Target, enhancer of rudimentary homolog: MSHTILLVQPTKRPEGRTYADYESVNECMEGICKMYEEHLKRMDHISPSITYGISQLFDFIDDLADLSCLVYRADIQTYQPYDKDWIKEKIYVLLCWQAQQARK

Starting nanobody: QVKLQESGGGLVQPGGSLRLSCASSVPISSFDGMGWYRQAPGKQRELVAGIISKGRTVYADSVKGRFTISRDDAKNTVFLQMNSLTTEDTAVYYCNALLLVPYRREVYWGQGTQVTVSS

Structure prediction before any mutation:
Amino acid sequence: MSHTILLVQPTKRPEGRTYADYESVNECMEGICKMYEEHLKRMDHISPSITYGISQLFDFIDDLADLSCLVYRADIQTYQPYDKDWIKEKIYVLLCWQAQQARK
Amino acid sequence: QVKLQESGGGLVQPGGSLRLSCASSVPISSFDGMGWYRQAPGKQRELVAGIISKGRTVYADSVKGRFTISRDDAKNTVFLQMNSLTTEDTAVYYCNALLLVPYRREVYWGQGTQVTVSS
């Protein structure tokens, strides 16, 4: 498990910067998906469940002024920074894994 | 019934190139994403590249700049162009497809094609 710090800047205003920490990369990616789902809920109160396409989620990420992760690497005892492109890769993997599990 | 069939694998020397194809039995426009994973002996299956609707792509860091994923909706086929291959690229390559619909999330896998990079 790799402790992961998520850094979010929703707009160009730096006072809106925030961060959260997670016990793993997967939990961090789930947190990003949940952030988008809450965004959708504020826009649509009718649907009993949230559905979205991967392209819409990635557009949401691209519209954030900044989004990045710091992931702890135990082998070198430091945090490695990762950008939006890496985050999108890990979210794709997470969504695929979740789809595999939901078949059950 | 969704079926994915990979082709194009084989034996290639280091520095060489291969092009993998993944043919779908249904229109690929119906999927939210398609991608390539690979699994080397004794390792976990890992993402190589993904392509989603409207042509947006993702790549593993280890293949950026060397591999290109693309799609041809008219042929119901996704491609992986692999250039500058090294022995570390040796693996079984699997095509997959992701469907995210209300109340149902599905992933479909091909049977895999072997890529071996060896001198």

The site was mostly helical, spanning target I54 to D62 and K88 to Q100. Nanobody CDR2 met target I54, S55 and F58, while CDR3 and the framework lay against target Y92, C96, A99 and Q100. Residues are numbered sequentially along each chain, not by an antibody scheme. All structures and outcomes came from computational prediction, and none was measured.

The first design changed S to Y at position 53, R to N at 56 and V to D at 58. Binder S53 had grazed target S55, R56 had formed salt bridges with target D59 and D62, and V58 had rested against target K88, E89 and Y92. Predicted affinity decreased sharply, and the binder could not be placed reliably. A carboxylate beside target E89 may have been unfavorable, but the edits were not separated.

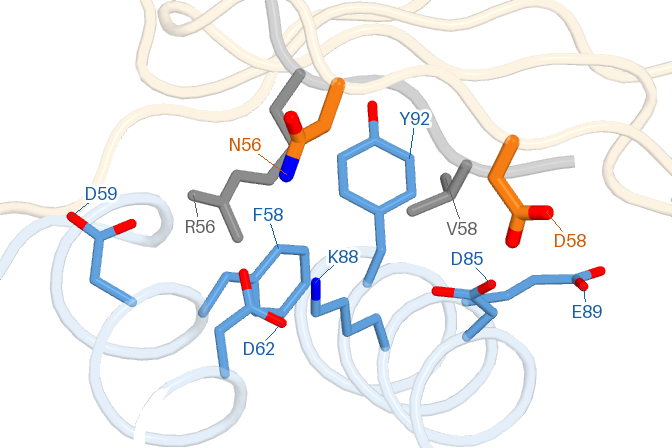
R to N at 56 and V to D at 58 near target F58, D59, E89 and Y92, with old side chains gray, new ones orange and target residues blue. Throughout, dashed lines are the polar contacts of just the one model drawn; some don't hold up in repeat predictions, and the text doesn't count them.

The next design changed I to V at position 52, which contacted target I54, S55, F58 and Y92, and Y to G at 103, which brushed target P48 and S49. It came out ahead in the prediction, and both edits were kept. Binder V52 retained the same partners, G103 made no lasting contact, and D32 gained target I54, although V58 lost target Y92. Less bulk may have let the loops settle better.

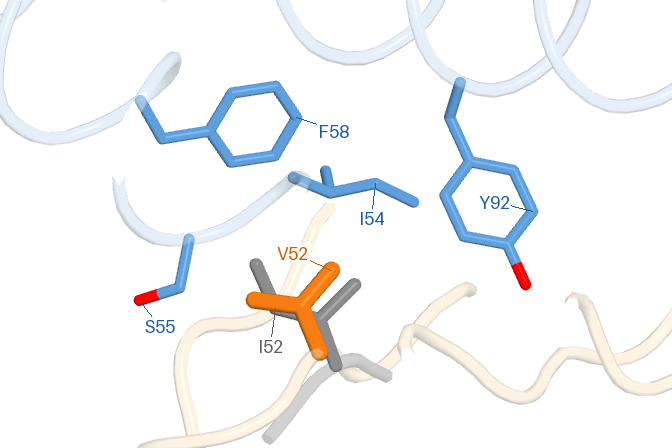
I to V at 52, with target I54, S55, F58 and Y92.

G to I at position 33 was paired with R to H at 105. Binder G33 had lain at the edge of target Y92, and R105 had hydrogen-bonded to target Q98 and touched A99. The pair fell far behind the best design so far in the prediction. No dependable binding mode emerged, perhaps because isoleucine crowded the tyrosine or histidine lacked arginine's reach.

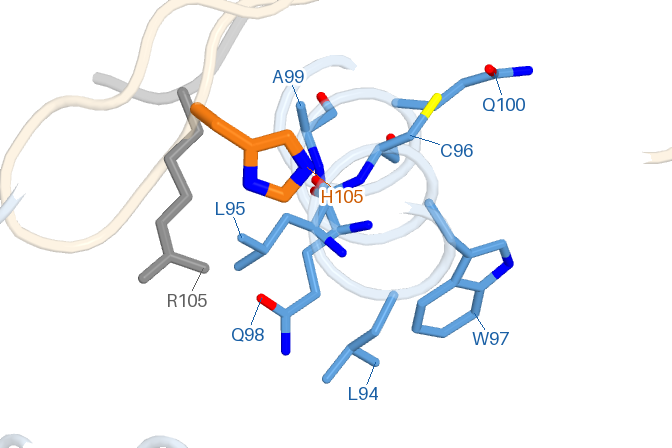
R to H at 105, laid onto the earlier pose, with target Q98 and A99.

G to P at position 35 and S to D at 53 altered two residues whose backbones hydrogen-bonded to target Y92 and S55, respectively. Predicted affinity decreased greatly, leaving the binder's placement uncertain. Proline lacks an amide hydrogen and can distort a strand, while aspartate added negative charge near an acidic target helix. Either could have been responsible.

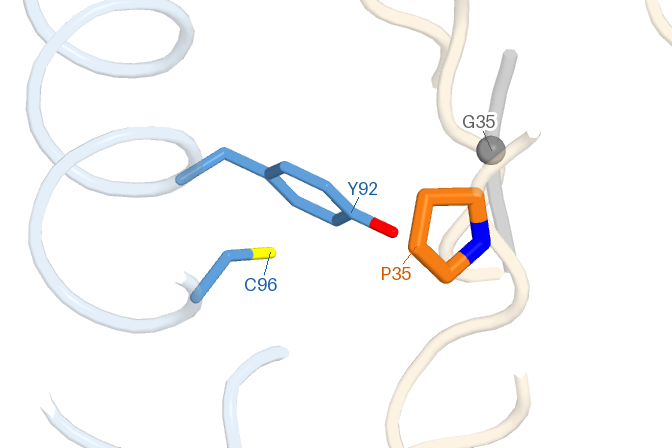
G to P at 35, with target Y92 and C96.

A single edit, L to P at position 100, replaced a leucine lying against target I54. Predicted affinity increased, and this became the best design so far. The proline made no persistent contact, but binder D32 now touched target G53 and hydrogen-bonded to the I54 backbone, and V58 regained target Y92. Some contacts were lost, including the bond from binder G35 to target Y92. Proline may have reshaped CDR3 and given CDR1 more room.

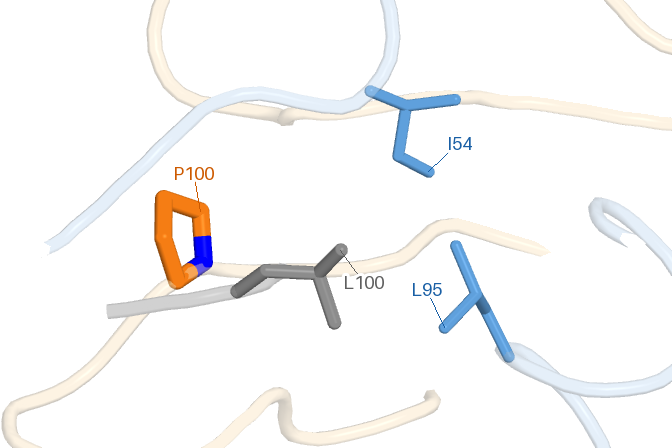
L to P at 100, with target I54 and L95.

S to F at position 53 changed a residue bonded through its backbone to target S55. Predicted affinity was essentially unchanged, and serine stayed. The bond survived and the ring found no new partner, suggesting that the side chain mattered little in this pose.

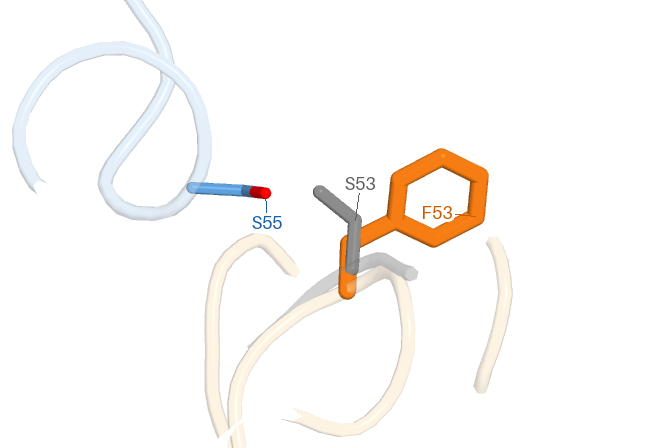
S to F at 53, with target S55.

Another design combined G to S at position 33, Y to F at 59 and R to N at 104, whose old residues only skimmed target Y92, E89 and A102, respectively. It came out level in the prediction and was not adopted. Binder S33 gained a hydrogen bond to target Y92, the other two stayed peripheral, and R105 lost target I54. The gain and loss may have offset each other.

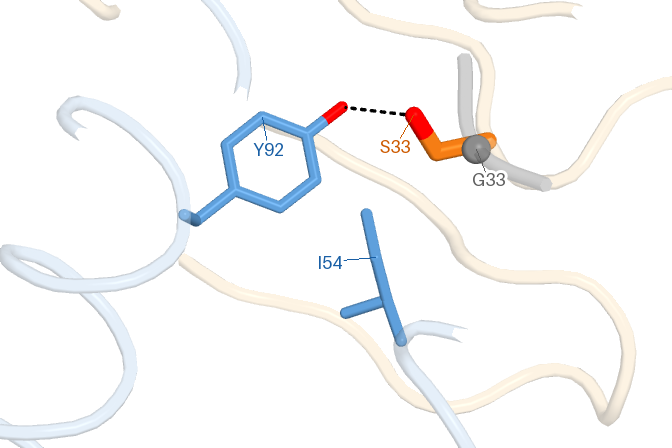
G to S at 33, with target I54 and Y92.

D to L at position 32 was tried with Y to F at 59 and N to Q at 96. Binder D32 had contacted target G53 and bonded to the I54 backbone, whereas Y59 had grazed target E89, and N96 target Y92 and C96. Predicted affinity decreased steeply, and no trustworthy complex was obtained. Because F59 had just been tolerated, the likelier causes were the loss of a polar side chain at 32 or the added length at 96.

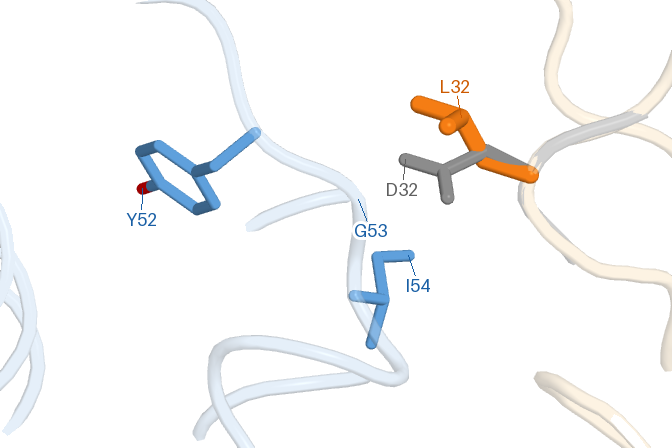
D to L at 32, laid onto the earlier pose, with target Y52, G53 and I54.

The following design changed M to W at position 34, V to H at 52 and L to W at 98. Binder M34 had a backbone bond to target Y92, V52 sat among target I54, S55, F58 and Y92, and L98 touched target C96. It came out far behind in the prediction. Binder W34 kept its bond, H52 lost target S55, and W98 added target Y92 and A99. The binder shifted, pulling its L47 off target Y92 and V93, probably to accommodate the larger rings.

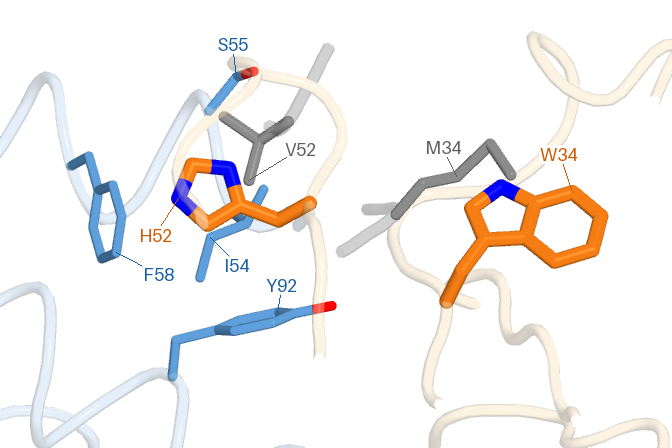
V to H at 52 and M to W at 34, with target I54, S55, F58 and Y92.

D to I at position 32 and N to M at 96 again replaced the binder's partner for the target I54 backbone and a residue bordering target Y92 and C96. A large decrease in predicted affinity followed, with no reliable placement. Isoleucine's side chain cannot hydrogen-bond, but position 96 had also changed, so the cause remained ambiguous.

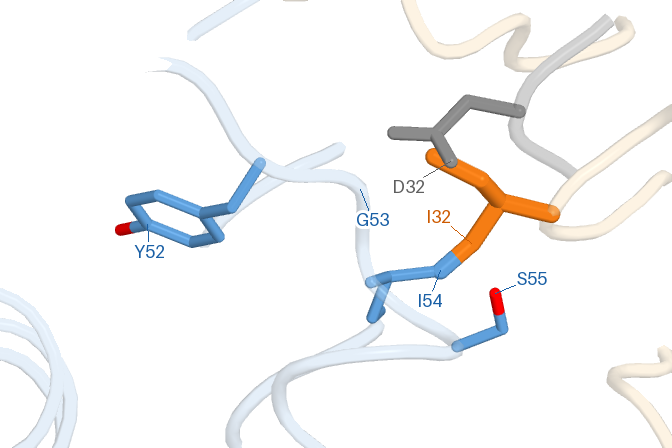
D to I at 32, with target Y52, G53, I54 and S55.

R to K at position 104 altered a residue in marginal contact with target A102. Predicted affinity held steady, and arginine was retained. Lysine kept the charge and the same slight contact.

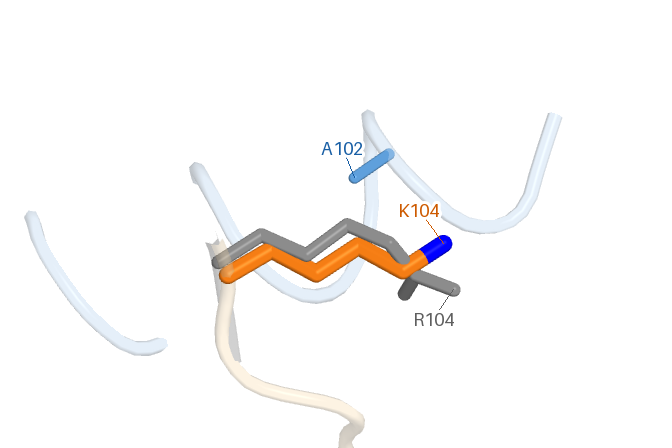
R to K at 104, with target A102.

D to Y at position 32, Y to R at 59 and L to A at 98 came together. The old residues had contacted target G53 and I54, grazed E89 and rested on C96, respectively. The prediction put this design far behind and gave it no settled orientation. Tyrosine may have been too bulky against the target backbone, or alanine too small to cover target C96.

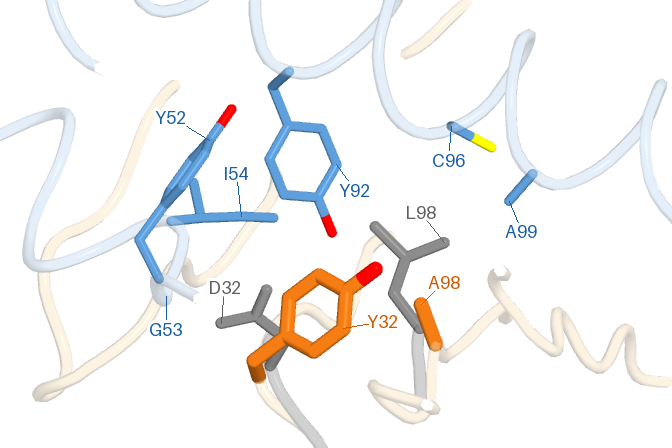
D to Y at 32 and L to A at 98, laid onto the earlier pose, with target G53, I54 and C96.

L to W at position 98 was then made alone, replacing the leucine against target C96. Predicted affinity decreased markedly. The tryptophan reached target I54, Y92, L95 and C96, while binder R105 moved from target I54 to L95. The extra contacts did not explain the result, though the ring may have been too large for the space between the helices.

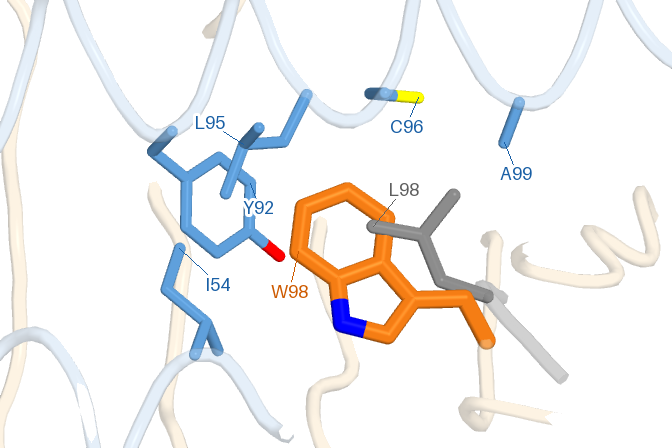
L to W at 98, with target I54, Y92, L95 and C96.

The next edits were D to Q at position 32, V to T at 52 and R to S at 56. Binder D32 had engaged target G53 and I54, and V52 target I54, S55, F58 and Y92. Binder R56 had touched target F58 and paired with D59 and D62, but lay near target K88, a like charge. This design came out ahead in the prediction, and all three edits were carried forward. Binder Q32 bonded to the target Y52 backbone, T52 bonded to target S55 while still touching F58, and S56 only grazed target F58. Binder S53 and K54 also formed new bonds to target S55. This network plausibly outweighed the lost salt bridges, although no single edit could be credited.

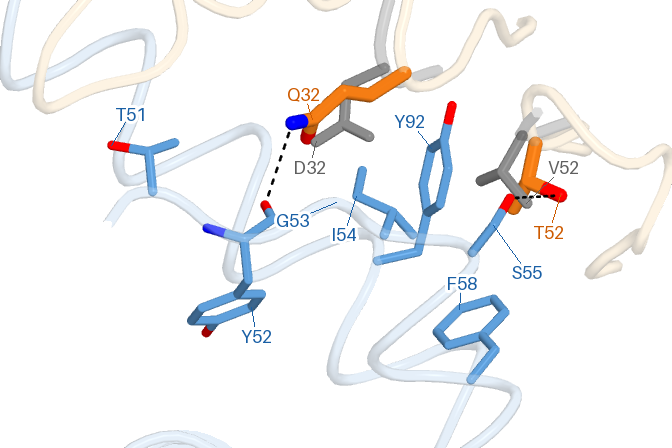
D to Q at 32 and V to T at 52, with target Y52, I54, S55 and F58.

S to M at position 53 and V to Y at 107 replaced a serine now bonded to target S55 and a valine against target A99 and Q100. Relative to the best design so far, predicted affinity decreased sharply, and the pose was unresolved. Methionine lacked the hydroxyl, and tyrosine may have crowded the helix. The earlier tolerance of phenylalanine at 53 pointed toward position 107, but it predated the serine's new bond.

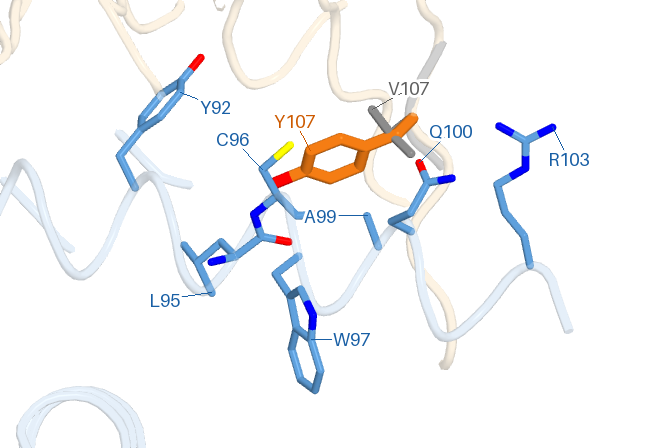
V to Y at 107, laid onto the earlier pose, with target A99 and Q100.

T to I at position 52 and P to L at 100 restored two starting residues. Binder T52 had bonded to target S55 and touched F58, while P100 had no stable partner. The design came out far behind in the prediction. Both restored residues touched target I54, but binder Q32 lost target Y52 and G53, and K54 lost its backbone bond to target S55. The larger side chains apparently displaced the polar contacts.

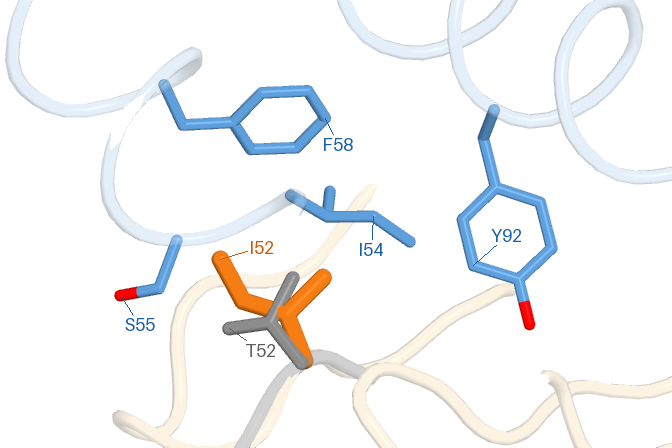
T to I at 52, with target I54, S55, F58 and Y92.

K to R at position 54 changed a residue that lay against target S55, bonded to it through the backbone and formed a salt bridge with target D59. Predicted affinity was about the same, so lysine stayed. Arginine reproduced all these contacts, suggesting that either cation served.

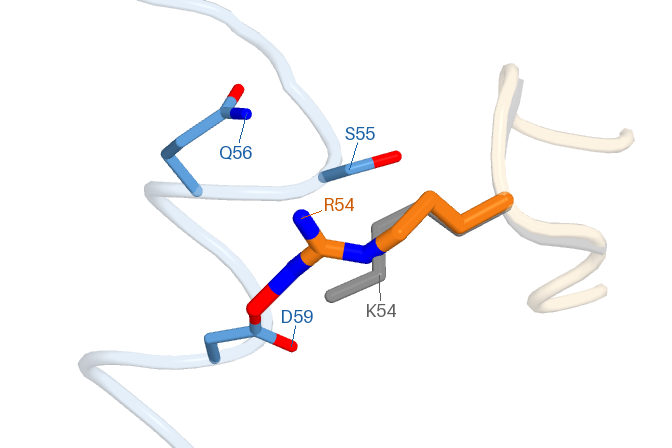
K to R at 54, with target S55, Q56 and D59.

The best design overall carried Q32, T52, S56, P100 and G103. It came out far ahead of the start in the prediction, with a confidently modelled interface.

Final nanobody: QVKLQESGGGLVQPGGSLRLSCASSVPISSFQGMGWYRQAPGKQRELVAGITSKGSTVYADSVKGRFTISRDDAKNTVFLQMNSLTTEDTAVYYCNALLPVPGRREVYWGQGTQVTVSS

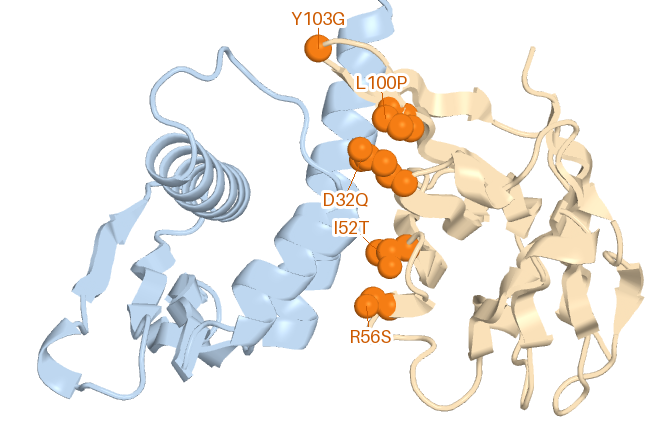
The final complex, with the target pale blue, the binder pale orange and side chains that differ from the start as orange spheres.

The predictions favored a binder that met two neighboring surfaces differently. Along target T51 to D59, they favored polar partners: glutamine at binder position 32 for the target Y52 backbone, small hydroxyl residues at 52 and 53 for target S55, and a cation at 54 for target D59. Binder residues 103 to 105 added hydrogen bonds to target T51 and Y52. Along target Y92 to Q100, the favored design kept aliphatic side chains at binder 47, 58, 98 and 107, framework Y37 and W109 against target C96, and a backbone bond from M34 to target Y92.

The clearest single-edit preferences were for proline over leucine at binder position 100, and against tryptophan at 98. Hydrophobic or aromatic residues at 32, larger residues at 52, 96 or 107, proline at 35 and aspartate at 58 also fared poorly, though only alongside other edits. Overall, the predictions favored compact side chains that left room for hydrogen bonds around target I54 and S55.